A binder for this site on the DNA-binding protein HU from Saganbacteria faces a mixed surface: aromatic and aliphatic side chains from helices and strands, bordered by lysines and arginines. It has to cover the greasy parts without stranding polar groups away from water.

Target sequence: MNKQELCNMISKNTNMSKSKVMGMLDQTFGAISSSLKKGQEVRLVGFGTWKKVKRKARPGRNPQTGKKLTIPARNVVKFSTSQNLFDLIN

Starting design, a 65-residue minibinder: SEEMREDLKRMGRSALDFARREPDRFRDMLRAASEVDPDDEEGEDRFQAMVFLLVLVQLYRELSQ

Folding the sequences together gives this model.
């Protein structure tokens, strides 16, 4: 399920416009992303924790040319689910 | 505002009903969102959807005390 599919489902079930739902989604993720950029964890008690994890630079290849390149170090977002969330859906 | 609060409750209810009715799809969203790579736009899109869904469920539980 992607953002469009989720917003369609919520819009249909709530009779809210898709653009209103999408706007609320973007603001929610924006707030979380901003906290992670500042090095802060985002924790939803009972659901899980979002945190920034650094991936080290590594060698790679250009898939178009096969030439070697360096894949730069980058920050990625990791989500760890809590047991309470697992129990909620099972 | 009271109107926004009711909107969040309705959206949260819908998100929770989805997770209960389609647990396999919900688990697939959690698996896809376990790690996000900035170069993977489709993965990030699914991650953002999962984040919103979880926030809505949590807010629904808090607002429905």
């Amino acid at each position: 399920m992607n953002k469009q599919e989720l917003c369609n489902m919520i819009s249909k079930n709530t009779n809210m416009s898709k653009s209103k739902v999408m706007g609320m989604l973007d603001q929610t993720f924006g707030a979380i992303s901003s906290s992670l950029k500042k090095g802060q964890e985002v924790r939803l008690v009972g659901f899980g924790t979002w945190k920034k994890v650094k991936r080290k630079a590594r060698p790679g290849r250009n898939p178009q040319t096969g030439k070697k390149l360096t894949i730069p170090a980058r920050n990625v977002v990791k989500f760890s689910t809590s047991q309470n969330l697992f129990d909620l859906i099972n | 505002s009271e109107e926004m609060r009711e909107d969040l409750k309705r959206m949260g209810r819908s998100a929770l009903d989805f997770a209960r009715r389609e647990p396999d799809r919900f688990r697939d969203m959690l698996r896809a969102a376990s790690e996000v790579d900035p170069d993977d736009e489709e993965g990030e899109d699914r991650f953002q959807a999962m984040v919103f869904l979880l926030v809505l469920v949590q807010l629904y539980r808090e607002l429905s005390q």

The structures and binding changes described here are all predictions, not measurements. Each mutant is made from the best design so far and compared with it.

## Mutant 1: R46H

With R46H, binding is expected to stay about level, and the starting design stays. Binder Arg46, in helix 3, lies against target Asn2. The histidine mutant cannot be placed reliably, but the tie suggests that arginine is not essential here.

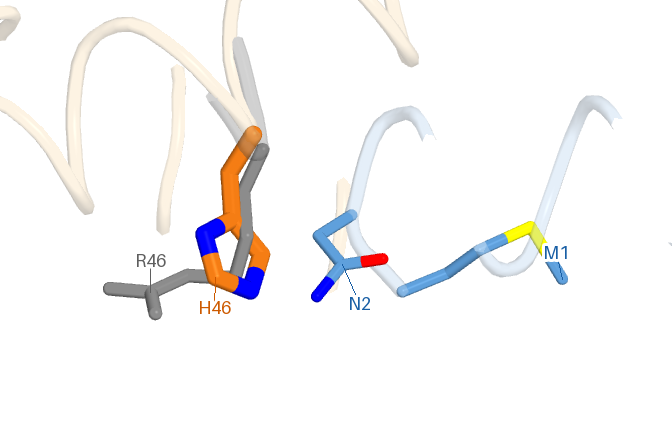
R46H beside target Met1 and Asn2, with the old side chain gray, the new one orange and target residues blue. In every panel, a dashed line is a polar contact in that particular model; the text counts only contacts that most of the models share.

## Mutant 2: F18Y

F18Y registers as flat in predicted affinity and is not kept. Binder Phe18, in helix 1, rests on target Met1 and Met9. Tyrosine retains the ring, though where its hydroxyl goes is uncertain.

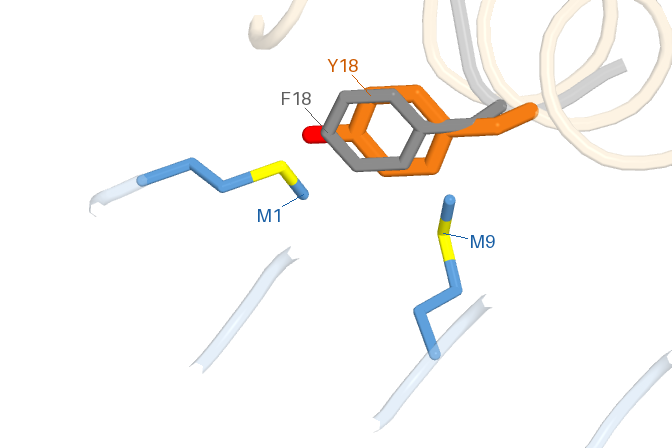
F18Y with target Met1 and Met9.

## Mutant 3: D7F/F26H/Q48S/L53S

If D7F/F26H/Q48S/L53S is built in, the target is predicted to find the binder a looser partner. Originally, binder Asp7 pairs with target Lys20, Phe26 covers Leu85 and Ile89, Gln48 hydrogen-bonds to Lys3, and Leu53 touches Leu6. Both polar and hydrophobic contacts are at risk, but the mutant's position is unresolved and no single substitution can be blamed.

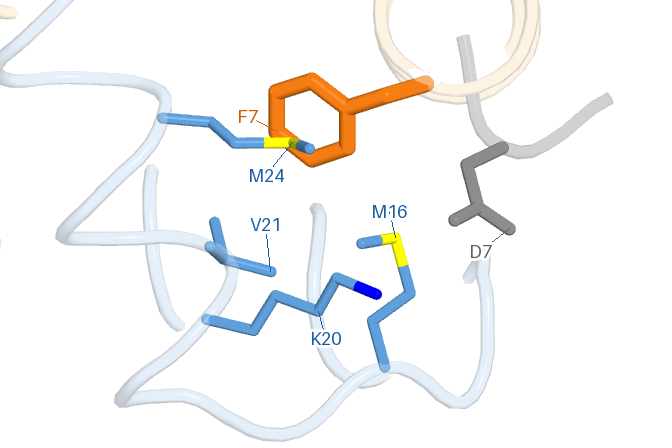
D7F with target Met16, Lys20, Val21 and Met24.

## Mutant 4: V57F

V57F is classed as neutral for predicted affinity and is set aside. Like the valine, binder Phe57 touches target Phe47, and it also reaches Leu85. Binder Leu54 loses Phe47, however, so the ring may just redistribute the packing.

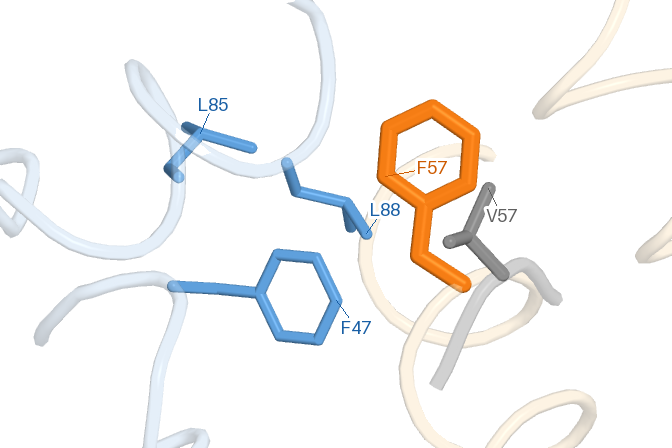
V57F with target Phe47, Leu85 and Leu88.

## Mutant 5: R10K

Binding is expected to hold steady with R10K, so arginine stays. Binder Arg10 leans on target Thr14 and hydrogen-bonds to its backbone. Lysine could do likewise, but there is no dependable model to show it.

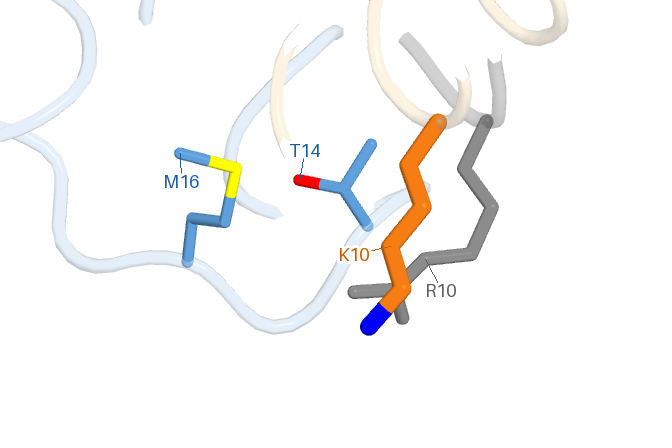
R10K with target Thr14 and Met16.

## Mutant 6: Q58R

Predicted affinity goes up with Q58R, which becomes the best design so far. In helix 3, binder Arg58 lies against target Leu44 and Phe47, as the glutamine does. Nearby, binder Arg61 gains Leu88, while a few contacts lapse elsewhere. Arginine's longer chain may cover these hydrophobic residues better, though the contacts alone do not explain the gain.

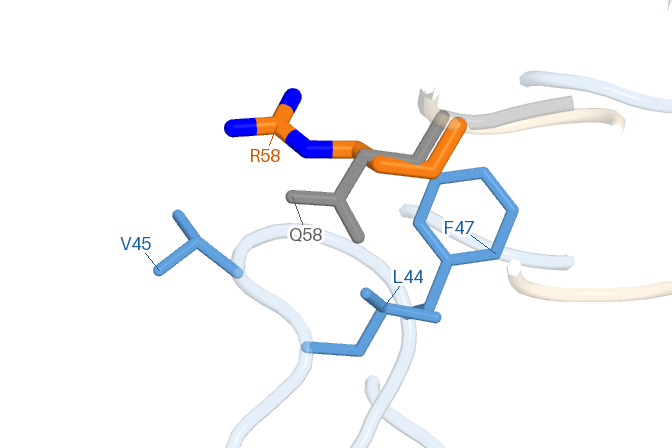
Q58R with target Leu44, Val45 and Phe47.

## Mutant 7: A49L

A49L is predicted to make a looser partner and is dropped. Binder Ala49 fits against target Asn2, Lys3 and Leu6. Leucine loses Lys3, and binder Phe52 comes off Met24. Despite new contacts elsewhere, the extra bulk probably nudges helix 3 out of place.

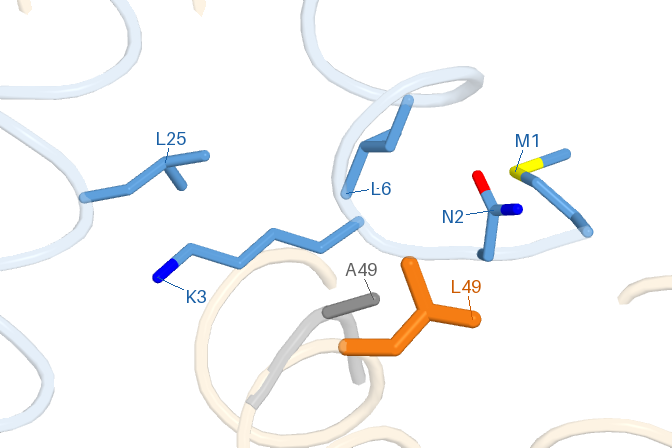
A49L with target Met1, Asn2, Lys3, Leu6 and Leu25.

## Mutant 8: R61Y

R61Y falls in the affinity-neutral class of predictions and is not adopted. Either side chain at binder position 61 rests on target Leu88, suggesting that this contact needs nonpolar surface more than charge.

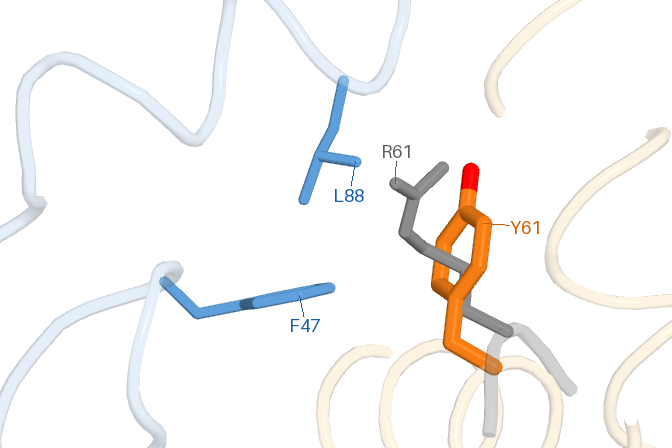
R61Y with target Phe47 and Leu88.

## Mutant 9: L30R

Once L30R is introduced, binding is expected to decrease, so leucine stays. Both residues at this position in binder helix 2 touch target Leu85, but binder Met50 and Leu54 lose Trp50 in the mutant. A charge beside this hydrophobic patch may unsettle the core.

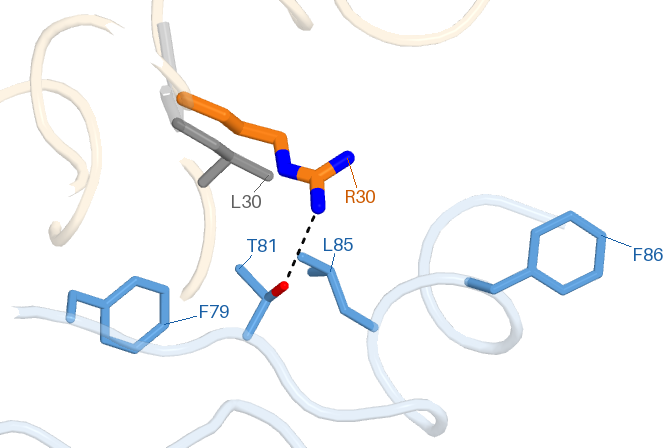
L30R with target Phe79, Thr81, Leu85 and Phe86.

## Mutant 10: E35D/P38E/E44M/R46F

Predicted affinity rises sharply with E35D/P38E/E44M/R46F, now the best design so far, with Arg58 retained. Binder Asp35 keeps the salt bridge to target Arg55. Where proline only grazes the target, Glu38 forms a salt bridge with Lys52 and hydrogen-bonds to Asn75, including backbone to backbone. Proline has no amide hydrogen, so replacing it plausibly extends the strand pairing.

In helix 3, binder Met44 settles on target Phe29 and Val77, and Phe46 on Met1 and Asn2, where the former charged residues hardly make contact. Each substitution's share of the gain is unknown.

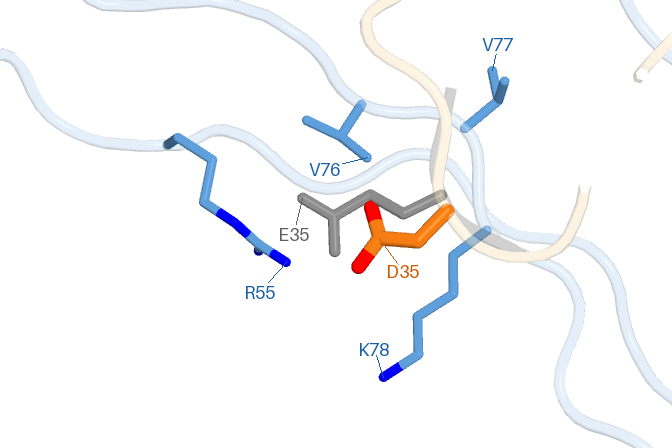
E35D with target Arg55, Val76, Val77 and Lys78.

## Mutant 11: D35E/E38L/D45A/Q48G

With D35E/E38L/D45A/Q48G, the target is predicted to find a much looser partner, and the set is discarded. No trustworthy complex emerges. Binder Leu38 cannot supply the salt bridge to target Lys52, and Gly48 has no side chain for Lys3 or Phe29. These seem likelier causes than changing the marginal Asp45 or restoring Glu35, which earlier pairs with Arg55, but none is tested alone.

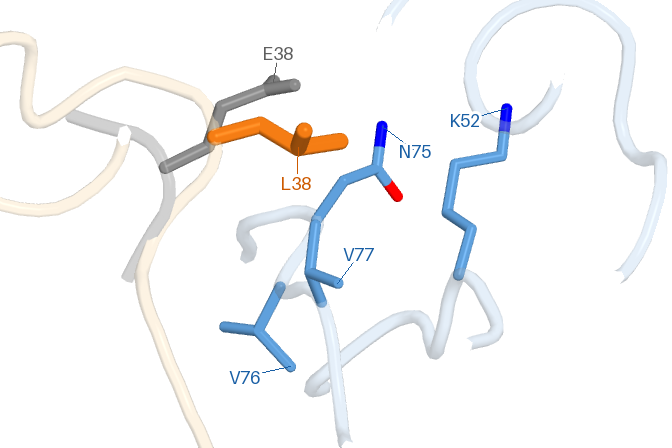
E38L with target Lys52, Asn75, Val76 and Val77.

## Mutant 12: M11W/R25W/V36I/D37W

M11W/R25W/V36I/D37W is classed as strongly affinity-reducing in the prediction and is not kept. Beforehand, binder Met11 nestles among target Ile10, Met16 and Met24, Arg25 brushes Met1, Val36 pairs with the Val77 backbone, and Asp37 forms a salt bridge with Arg74. Added bulk and the lost acid could both matter, but the mutant's placement is uncertain.

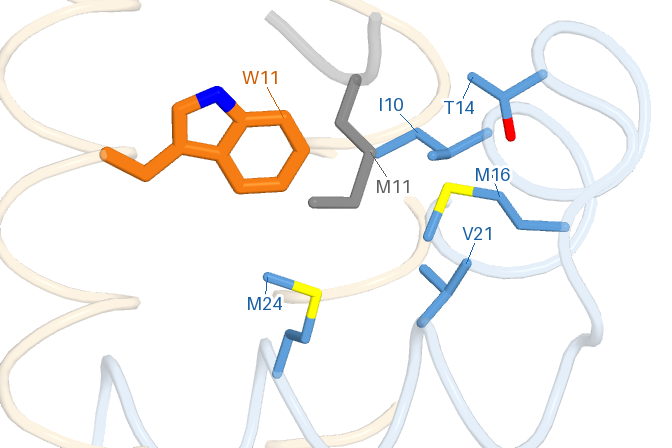
M11W, laid onto the earlier design's pose, with target Ile10, Thr14, Met16, Val21 and Met24.

## Mutant 13: L54F

Binding is expected to fall steeply with L54F, so leucine is retained. Binder Leu54 sits among target Phe47, Trp50 and Phe79. Phenylalanine loses Trp50, and binder Phe26 and Arg27 lose Phe86. A rigid ring probably fits this aromatic pocket poorly and displaces its neighbors.

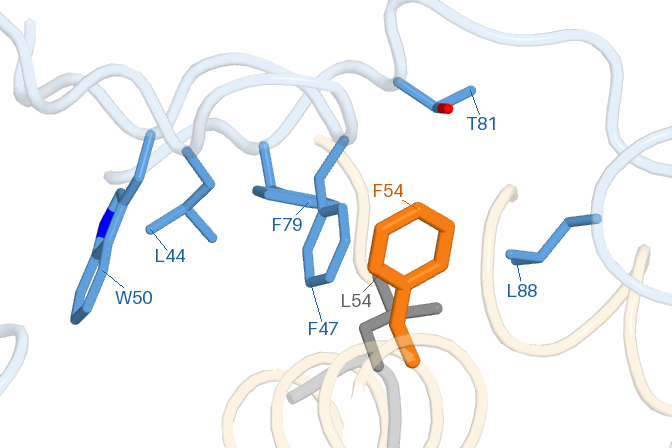
L54F with target Leu44, Phe47, Trp50, Phe79, Thr81 and Leu88.

## Mutant 14: M11W

M11W alone sends predicted affinity far down and is dropped. It is thus sufficient for a large loss, though its companions in mutant 12 are not cleared. Without a reliable model, the likely explanation is that flexible binder Met11 fits between target Ile10, Met16 and Met24, where an indole cannot.

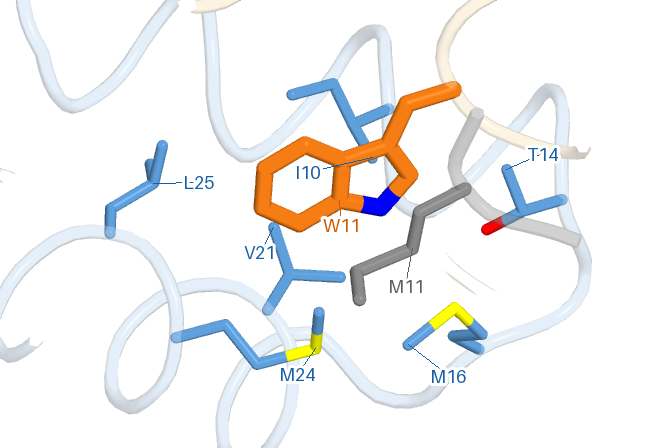
M11W with target Ile10, Thr14, Met16, Val21, Met24 and Leu25.

## Mutant 15: E38M/F46M/F47V/Q48V

E38M/F46M/F47V/Q48V is predicted to make a far looser partner and is not adopted. Binder Met38 keeps the backbone bond to target Asn75 and packs widely, but forfeits the Lys52 salt bridge. Met46 loses target Met1, and Val48 loses the Lys3 hydrogen bond. Binder Val47 scarcely reaches the target, whereas the phenylalanine packs against Phe29, Trp50 and Val77. Any of these losses may contribute.

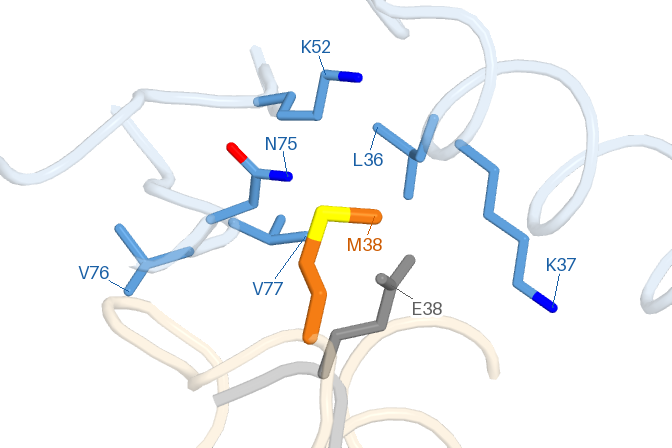
E38M with target Leu36, Lys37, Lys52, Asn75, Val76 and Val77.

## Mutant 16: R58G

The prediction classes R58G as strongly affinity-reducing, so arginine stays. In the best design so far, binder Arg58 covers target Leu44 and Phe47 and hydrogen-bonds to the Val45 backbone. Glycine gives up nearly all of this and may also weaken the helix.

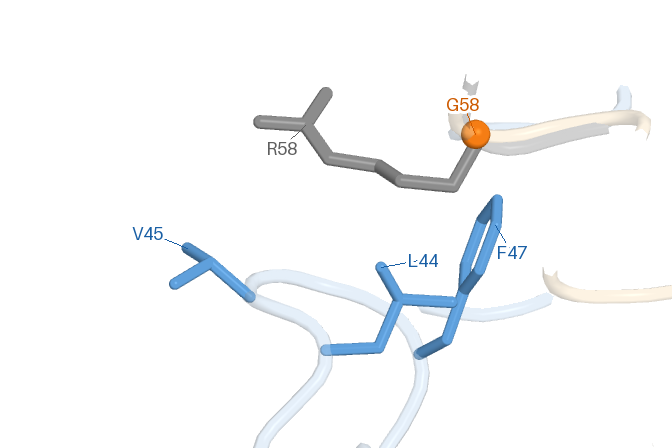
R58G with target Leu44, Val45 and Phe47.

## Mutant 17: F52Y

With F52Y, binding is expected to decrease greatly, and phenylalanine stays. Binder Phe52 is enclosed by target Leu6, Ile10, Met24, Leu25 and Thr28. Tyrosine keeps only Leu25 of these, moving toward Lys3 and Phe29 and hydrogen-bonding to Asp26. The pocket apparently cannot accommodate the hydroxyl, and the new bond does not repay the lost packing.

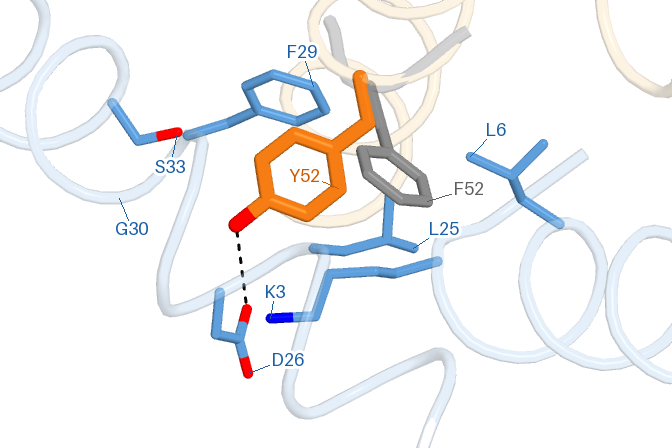
F52Y with target Lys3, Leu6, Leu25, Asp26, Phe29, Gly30 and Ser33.

## What the target wants

The overall best is mutant 10, carrying E35D/P38E/E44M/R46F/Q58R. It is predicted to bind far better than the start, with a confidently modelled interface.

Final sequence: SEEMREDLKRMGRSALDFARREPDRFRDMLRAASDVDEDDEEGMDFFQAMVFLLVLVRLYRELSQ

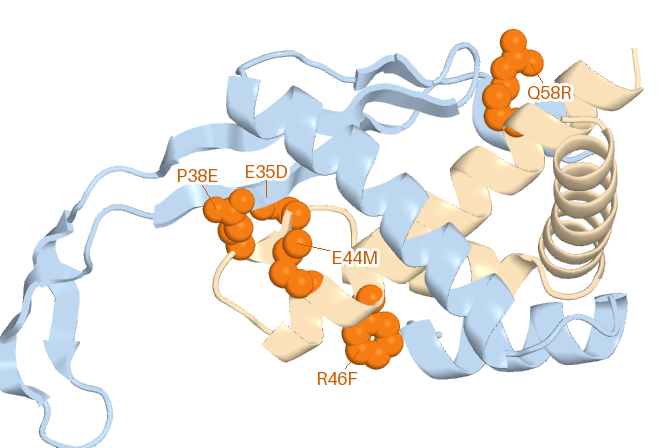
The final complex, with the target pale blue, the binder pale orange and side chains that differ from the start as orange spheres.

The predictions favor a closely fitted hydrophobic core: binder Met11 and Phe52 against the target's helices, Leu54 in the aromatic pocket, and small Ala49 beside Leu6. Binder position 58 favors arginine, with its long chain on target Leu44 and Phe47 and a hydrogen bond to Val45.

They also favor a binder strand paired with the target's backbone, with acids at 35, 37 and 38 facing target Arg55, Arg74 and Lys52. Hydrophobic residues at binder 44, 46 and 47 and glutamine at 48 complete the interface. These preferences rest on modelled contacts and combined substitutions, so they are less certain individually.

Binder positions 10, 18, 57 and 61 tolerate the alternatives tried. The predictions argue against extra bulk at 11, 49 and 54, a hydroxyl on the ring at 52, arginine at 30 and glycine at 58.